The target surface covered by this nanobody was a largely hydrophobic helical face and the loops beside it, on the galactitol-specific IIB component of the phosphotransferase system from Enterobacterales. The structures and shifts in binding described here were all computed, and none was measured.

Target sequence: MQLACDSTRVKRLKTDKEQVNNMKIMAICGSGLGSSFMVEMNIKKVLKKLNIQADVQHSDLSSAIPGEADLFVMAKDIAASASIPENQLVVITNIIDINELETKLIAHFEKHPVS

Starting nanobody: EVQLVESGGGLVQPGRSLTLSCAASGSISNINFMGWYRQAPGKQRELVAAIWEEDTDYADSVKGRFTISRDNAKNSIYLQMNSLRPEDTALYYCARNADPGTESFYWGQGTQVTVSS

Predicted starting complex, target first:
């Protein structure tokens, strides 16, 4: 008797392959000069290690608007100038410390599950 | 302190190639971010190509035409620019992070690239 298991396989979204892998993460740098490439690359490395797919980009603080991405990653002093809700924000102190980034990304995803 | 000296700029015709070089006065390694930026008249400085560890990235406008490379033994990075267009005209700067844990950068003086008939 296995009918309950089949009925719990709820209809999947038509675009679940696209939507499951469409989370957008932005690395944000301050105005004028970009070091967000290094943060972007480390985000990509951490996500690959965790087997998570997302659209990772970098931009400046003017793009740090809640509707522009699902998650923003930025340095502490830049984060103080942003109006980003806690559930969309990860703050780092050392932009090349991949262990710090991994720890903070994992903690964020545990506190704020995407789905 | 690290000094960066760019060279290789010049006046070239559309469709031609140039190689830019940036020599650093101190040792560089794969943990150092290095990049090429450019600034056209009246525009803000933009990242053109970057190299950090084993990763490279490029501005969309130059993908497939420009290639960044690094030679740690020579303390240098290069930008191979192929299929140059008038819109590539700009002052090209080399940049390196000051220390691996910081967002401070050293900048060169720049080398002018002009693409015109």
């Amino acid at each position: 008797m296995q009918l309950a298991c089949d009925s719990t396989r709820v209809k999947r979204l038509k675009t679940d392959k696209e939507q499951v892998n469409n989370m957008k993460i932005m690395a944000i740098c301050g105005s004028g000069l970009g070091s967000s490439f290094m943060v972007e690359m480390n985000i990509k490395k951490v996500l690959k290690k965790l087997n998570i797919q997302a659209d990772v980009q970098h931009s400046d603080l003017s793009s740090a608007i809640p509707g522009e991405a699902d998650l923003f990653v930025m340095a502490k002093d830049i984060a103080a100038s942003a109006s980003i809700p806690e559930n969309q924000l990860v703050v780092i102190t050392n932009i090349i410390d991949i262990n710090e980034l991994e720890t903070k990304l994992i903690a964020h995803f545990e506190k704020h599950p995407v789905s | 302190e690290v000094q960066l000296v760019e060279s290789g700029g010049g006046l070239v015709q559309p469709g031609r190639s140039l190689t830019l070089s940036c020599a650093a006065s101190g040792s560089i390694s794969n943990i150092n971010f290095m990049g090429w930026y450019r600034q056209a008249p009246g525009k803000q400085r933009e990242l053109v190509a970057a190299i950090w560890e084993e990763d490279t990235d490029y501005a969309d406008s130059v993908k497939g035409r420009f290639t960044i490379s690094r030679d740690n033994a020579k303390n240098s990075i290069y930008l191979q620019m192929n299929s140059l267009r008038p819109e590539d005209t700009a002052l090209y700067y080399c940049a390196r992070n000051a220390d691996p844990g910081t967002e401070s950068f050293y900048w060169g003086q720049g080398t002018q690239v002009t693409v015109s008939s």

Numbering runs sequentially along each chain, not by an antibody scheme. Initially, the binder's Phe33 in CDR1 lay against target Phe37 and Met38, Trp52 in CDR2 covered the adjoining stretch of helix, and Glu53 and Asp55 formed salt bridges with target Lys45.

The first variant combined Ala50Phe in CDR2 with Gly101Ser and Phe105Ser in CDR3. Ala50 had made no lasting contact, while Gly101 had grazed target Asn94 and Ile96, and Phe105 target Gly34 and Met38. Predicted affinity was lower, so the starting design stayed. The variant could not be placed reliably, which left the cause open.

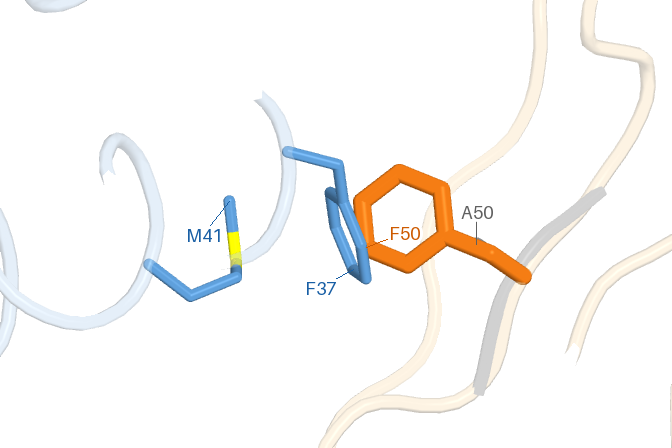
Ala50Phe laid onto the earlier pose, with the old side chain gray, the new one orange, and target Phe37 and Met41 blue. These views use one predicted model apiece and draw its polar contacts as dashes; the text follows the consensus of the predictions, so the two can differ.

Next came Ala50Met with the CDR3 changes Asn97Leu and Gly101Glu. Of the old residues, only Gly101 had even brushed the target. This was a better predicted binder and became the running best. Met50 lay against target Phe37 and Met41, Leu97 reached target Ile96, and Glu101 and its neighbour Pro100 met target Asn94. Fuller coverage of the surface may have helped, though no single change could be credited.

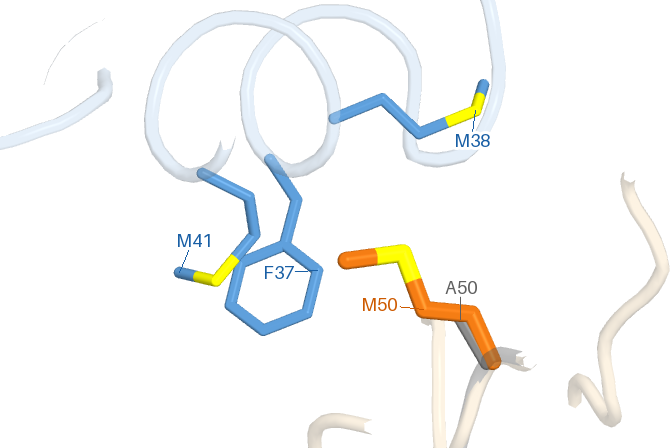
Ala50Met near target Phe37, Met38 and Met41, with the old binder laid onto the new pose.

Met50Lys put a charge where methionine had rested on target Phe37 and Met41. It was predicted to be harmless but no improvement, and methionine stayed. The lysine ran along target Gly34 and Phe37 and hydrogen-bonded to His58, a bond that perhaps just repaid the cost of partly burying a charge.

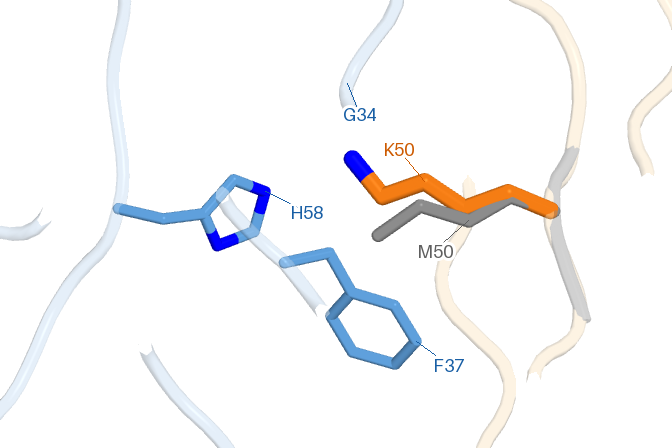
Met50Lys with target Gly34, Phe37 and His58, the old binder superimposed on the new pose.

Met50Ala cut the same side chain, with its contacts to target Phe37 and Met41, back to a methyl group. Predicted affinity was far higher, making this the running best. Alanine had no persistent contact, so its own interactions did not explain the gain; a small residue probably let the surrounding loops settle better. The advance over the start now belonged jointly to Asn97Leu and Gly101Glu.

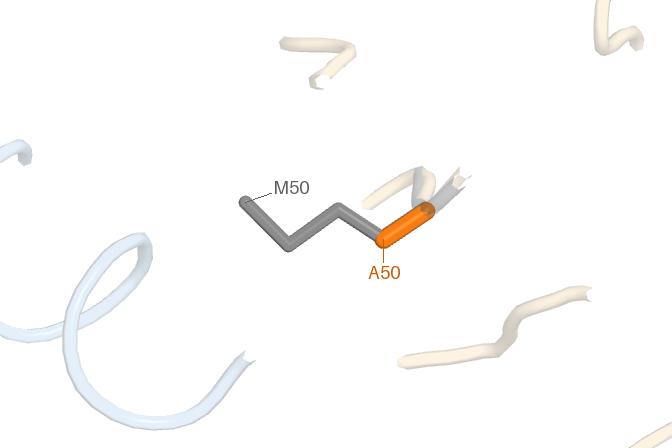
Met50Ala, with the old binder laid onto the new pose and no target residue close enough to draw.

Thr56Gln in CDR2 was then tried with Leu97Trp and Phe105Leu. In the running best, Thr56 skimmed target Phe37, Leu97 now sat on target Met38, and Phe105 on target Leu33. The set was expected to hurt badly and gave no trustworthy pose. Tryptophan may have been too bulky at 97, but its effect was not isolated.

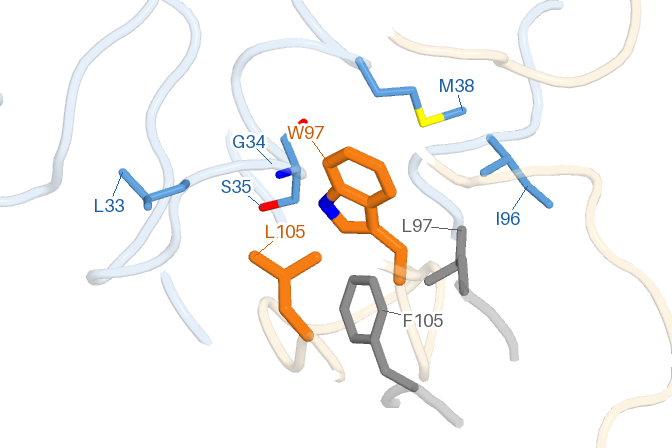
Leu97Trp and Phe105Leu near target Leu33, Met38 and Ile96.

Another variant carried Asp55Val, Pro100Val and Glu103Asn. Asp55 had lain against target Phe37 and Met41. In CDR3, Pro100 had touched target Asn94 and Ile96 and shared a main-chain hydrogen bond with Ile95, while Glu103 had contacted target Cys29 and Ile95 and hydrogen-bonded to Ser35. The result was a far poorer predicted binder. Without a dependable pose, there was no telling which interaction was missed most.

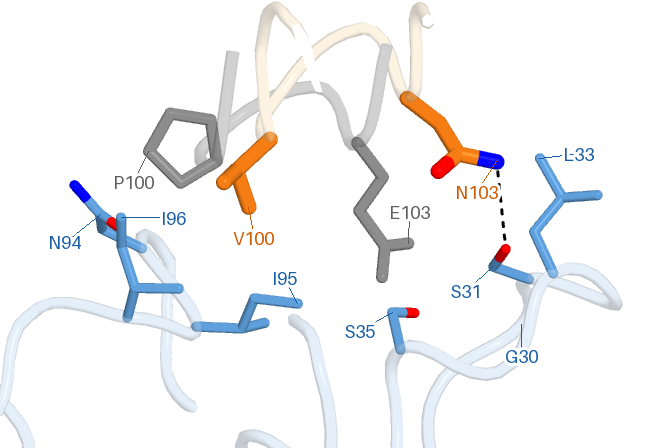
Glu103Asn and Pro100Val near target Ser35, Asn94, Ile95 and Ile96.

Trp52Tyr and Asp57Leu in CDR2 came together with Glu103Tyr. Trp52 had covered target Met38, Met41, Asn42 and Ile96; Asp57 had touched target Phe37 and hydrogen-bonded to His58; Glu103 had sat by target Cys29, Ser35 and Ile95. Predicted affinity was higher, and all three entered the running best.

Tyr52 kept the tryptophan's partners, added target Phe37 and hydrogen-bonded to Asn42. Leu57 offered a nonpolar surface to the rings of target Phe37 and His58. Tyr103 lay among target Cys29, Ala75, Asp77 and Ile95, hydrogen-bonding to the backbone of Lys76 and Thr93. Both tyrosines plausibly suited their sites by burying a ring while presenting a hydroxyl to a polar edge.

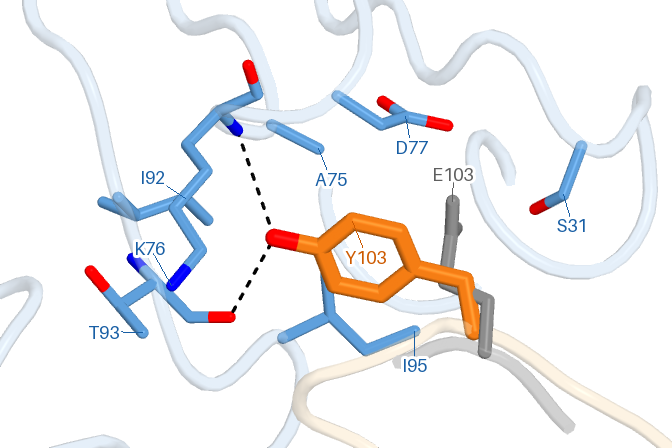
Glu103Tyr among target Ala75, Lys76, Asp77, Thr93 and Ile95.

Tyr103Gly removed the side chain that had reached across target Ile95 to the backbone of Lys76 and Thr93. This was predicted to be very harmful. Glycine made only a main-chain hydrogen bond to target Ser35, and the binder's Glu53 lost its salt bridge to target Lys45. The tyrosine therefore seemed to steady the interface beyond its own site.

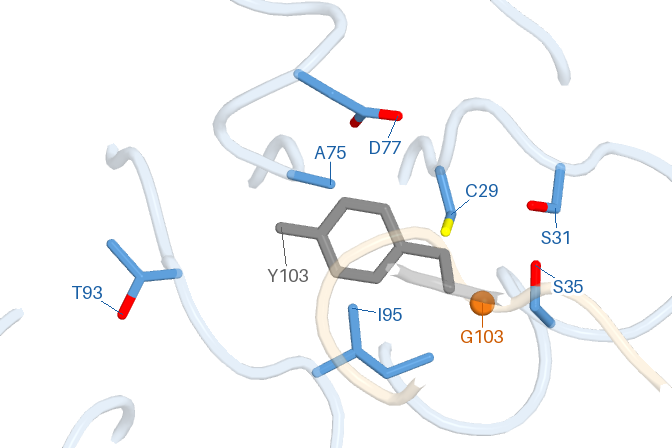
Tyr103Gly with target Cys29, Ser35, Ala75, Asp77, Thr93 and Ile95.

Tyr52Leu, Pro100Gly and Glu101Ile altered the ring on the target helix and the two residues spanning the target loop from Thr93 to Ile96. Predicted affinity was much lower. Leu52 reached only target Met38 and Met41, with no bond to Asn42. Gly100 kept the main-chain bond to target Ile95 but lost proline's packing, whereas Ile101 retained glutamate's partners. The thinner contacts at 52 and 100 were the likelier causes.

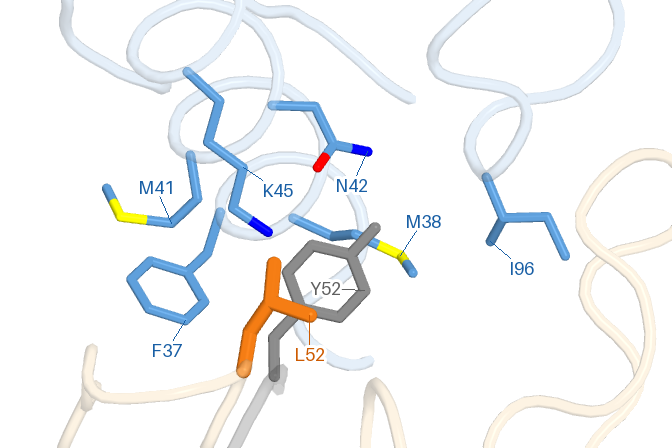
Tyr52Leu facing target Phe37, Met38, Met41, Asn42 and Ile96.

Leu57His, Glu101Tyr and Tyr103Phe followed. Leu57 had rested on target Phe37 and His58, Glu101 on target Thr93 and Asn94, and Tyr103 had bonded to the target backbone. Together the changes were expected to hurt greatly. His57 kept only target Phe37, and Phe103 only target Ala75 and Ile95. A new hydrogen bond from Tyr101 to target Asn94 apparently could not compensate.

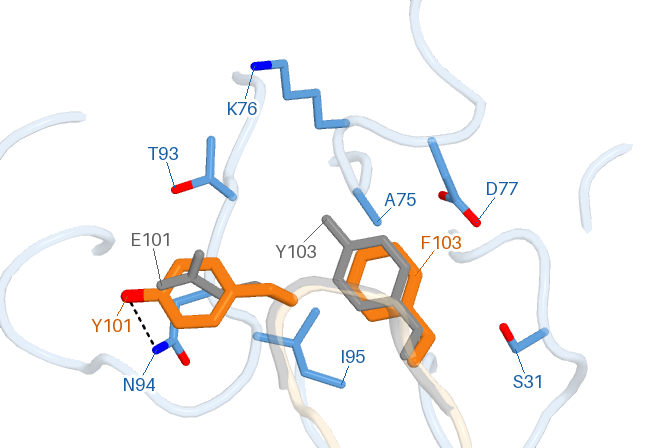
Tyr103Phe and Glu101Tyr near target Ala75, Lys76, Thr93, Asn94 and Ile95.

Asp55Arg, Pro100Ala and Tyr103Lys replaced residues that had touched, respectively, target Phe37 and Met41, Asn94 and Ile96, and the site around Ala75. This variant was a poorer predicted binder. Arg55 kept the same partners, while Ala100 let go of target Asn94. Lys103 formed a salt bridge with target Asp77 and bonded to the backbone of Cys29, which may have partly replaced what tyrosine had provided.

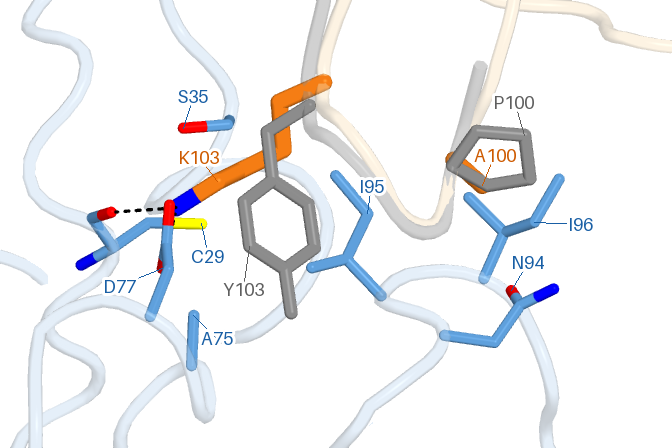
Tyr103Lys and Pro100Ala with target Cys29, Asp77, Asn94, Ile95 and Ile96.

Tyr52Asp, on its own, exchanged the ring that had covered target Phe37, Met38, Met41, Asn42 and Ile96 for a short acid. Predicted affinity fell steeply, and no convincing pose emerged. A carboxylate would be costly to strip of water against this greasy patch, and was probably too small to cover it.

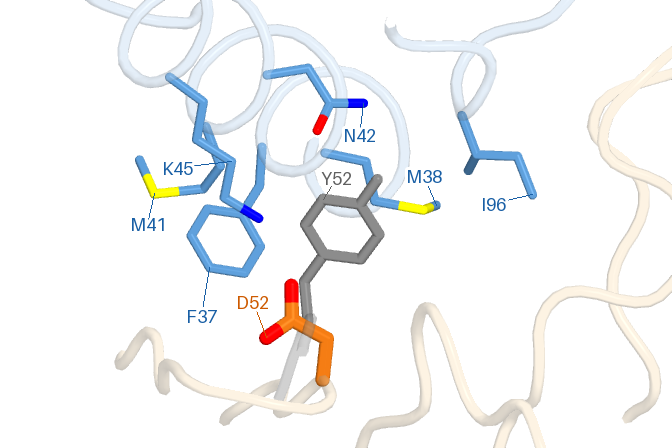
Tyr52Asp laid onto the earlier pose, near target Phe37, Met38, Met41, Asn42 and Ile96.

Ala50Leu and Leu57Val, both at positions now touching target Phe37, were combined with Pro100Ser, where proline had lain along target Asn94 to Ile96. The combination was predicted to be very harmful. The binder shifted, putting Leu50 on target Met38 and Val57 on target Phe37 and Met41. Ser100 hydrogen-bonded to target Asn94, but the main-chain bond to Ile95 was gone. Either extra bulk at 50 or a looser CDR3 could have contributed.

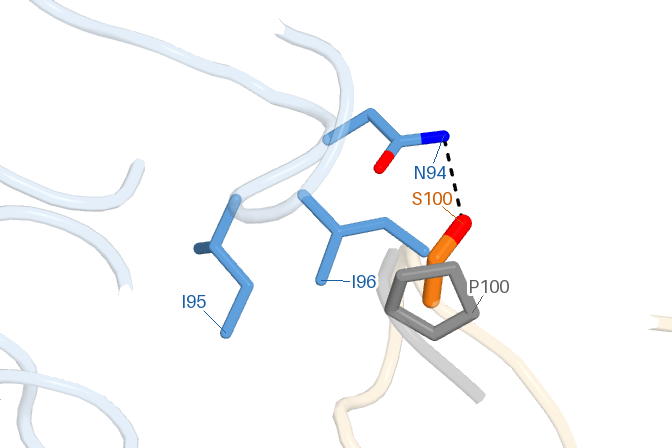
Pro100Ser beside target Asn94, Ile95 and Ile96.

Asn30Gln in CDR1 accompanied Tyr52Trp and Glu101Tyr. Asn30 had no regular partner, Tyr52 had bonded to target Asn42, and Glu101 had touched target Thr93 and Asn94. This was a much poorer predicted binder. Gln30 remained unengaged, Trp52 lost target Phe37 and the bond to Asn42, and Tyr101 bonded to target Asn94 but left Thr93. That fitted a preference for tyrosine at 52, although Tyr101 might have shared the blame.

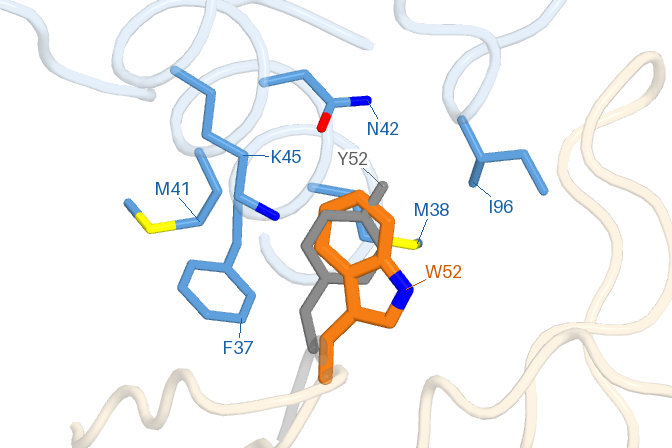
Tyr52Trp facing target Phe37, Met38, Met41, Asn42 and Ile96.

Tyr52Phe and Tyr103Phe removed the hydroxyls from the tyrosines bonded to target Asn42, Lys76 and Thr93, while Leu97Pro replaced a residue resting on target Met38 and Ile96. The three were expected to hurt severely. The modelled placement was too uncertain to interpret, but lost hydrogen bonds and a proline-distorted CDR3 were both plausible causes.

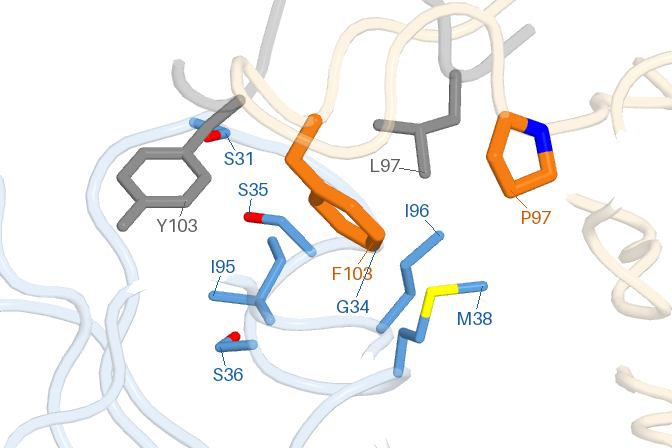
Tyr103Phe and Leu97Pro near target Ser35, Met38, Ile95 and Ile96.

Glu53Asp and Asp55Pro were also tried with Tyr103Phe. Glu53 had paired with target Lys45, Asp55 had leaned on target Phe37 and Met41, and Tyr103 had occupied the site by target Ala75. Predicted affinity was far lower. Asp53 preserved the salt bridge, but Pro55 only grazed target Met41, and Phe103 moved toward target Ser31, Gly34, Ser35 and Met38. The binder's Pro100 also lost its main-chain bond to target Ile95, suggesting that both binder loops were disturbed.

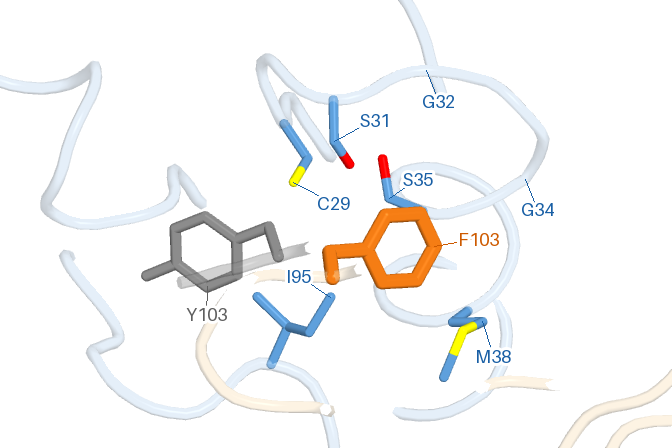
Tyr103Phe with target Ser31, Gly34, Ser35, Met38 and Ile95.

Tyr103Phe alone isolated the hydroxyl that had reached the backbone of target Lys76 and Thr93. The change was predicted to be harmful. The ring still lay among target Cys29, Ala75, Asp77 and Ile95 and also touched Ser31, but the hydrogen bonds were gone. Set beside the larger loss with glycine, this implied that ring and hydroxyl each contributed.

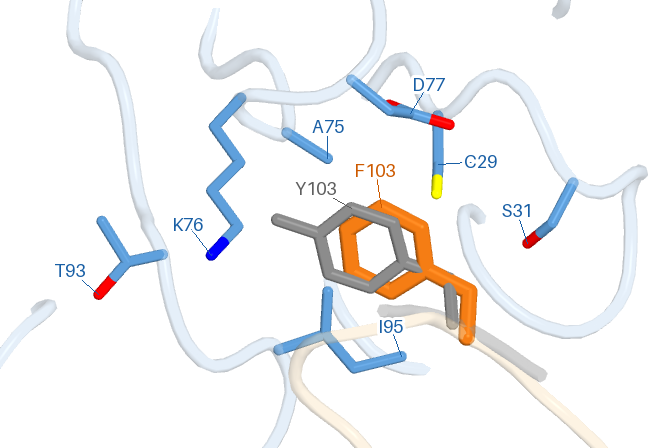
Tyr103Phe among target Cys29, Ala75, Lys76, Asp77, Thr93 and Ile95.

The best design overall differed from the start by Trp52Tyr, Asp57Leu, Asn97Leu, Gly101Glu and Glu103Tyr. It was a far better predicted binder than the starting nanobody, with an interface modelled at moderate confidence.

Final sequence: EVQLVESGGGLVQPGRSLTLSCAASGSISNINFMGWYRQAPGKQRELVAAIYEEDTLYADSVKGRFTISRDNAKNSIYLQMNSLRPEDTALYYCARLADPETYSFYWGQGTQVTVSS

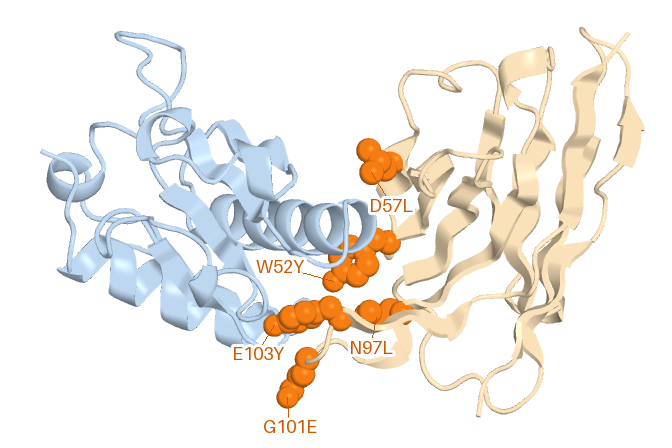
The whole final complex, with the target pale blue, the binder pale orange and side chains that differ from the start as orange spheres.

Against this target, the predictions favored a binder anchored by two tyrosines. Tyr52 covered the target helix around Met38 and Met41 and bonded to Asn42, while Tyr103 packed by target Ala75 and Ile95 and bonded to the backbone of Lys76 and Thr93. Position 50 did best with a small side chain. On weaker evidence, since these were only changed in groups, the predictions also favored leucine at 57 against target Phe37, leucine at 97 against target Met38 and Ile96, and Pro100 and Glu101 along the target loop around Asn94. An acid at 53 complemented target Lys45 in the model. The things to avoid were a long side chain at 50, a short acid at 52, loss of either ring or hydroxyl at 103 and, more tentatively, any replacement of Pro100.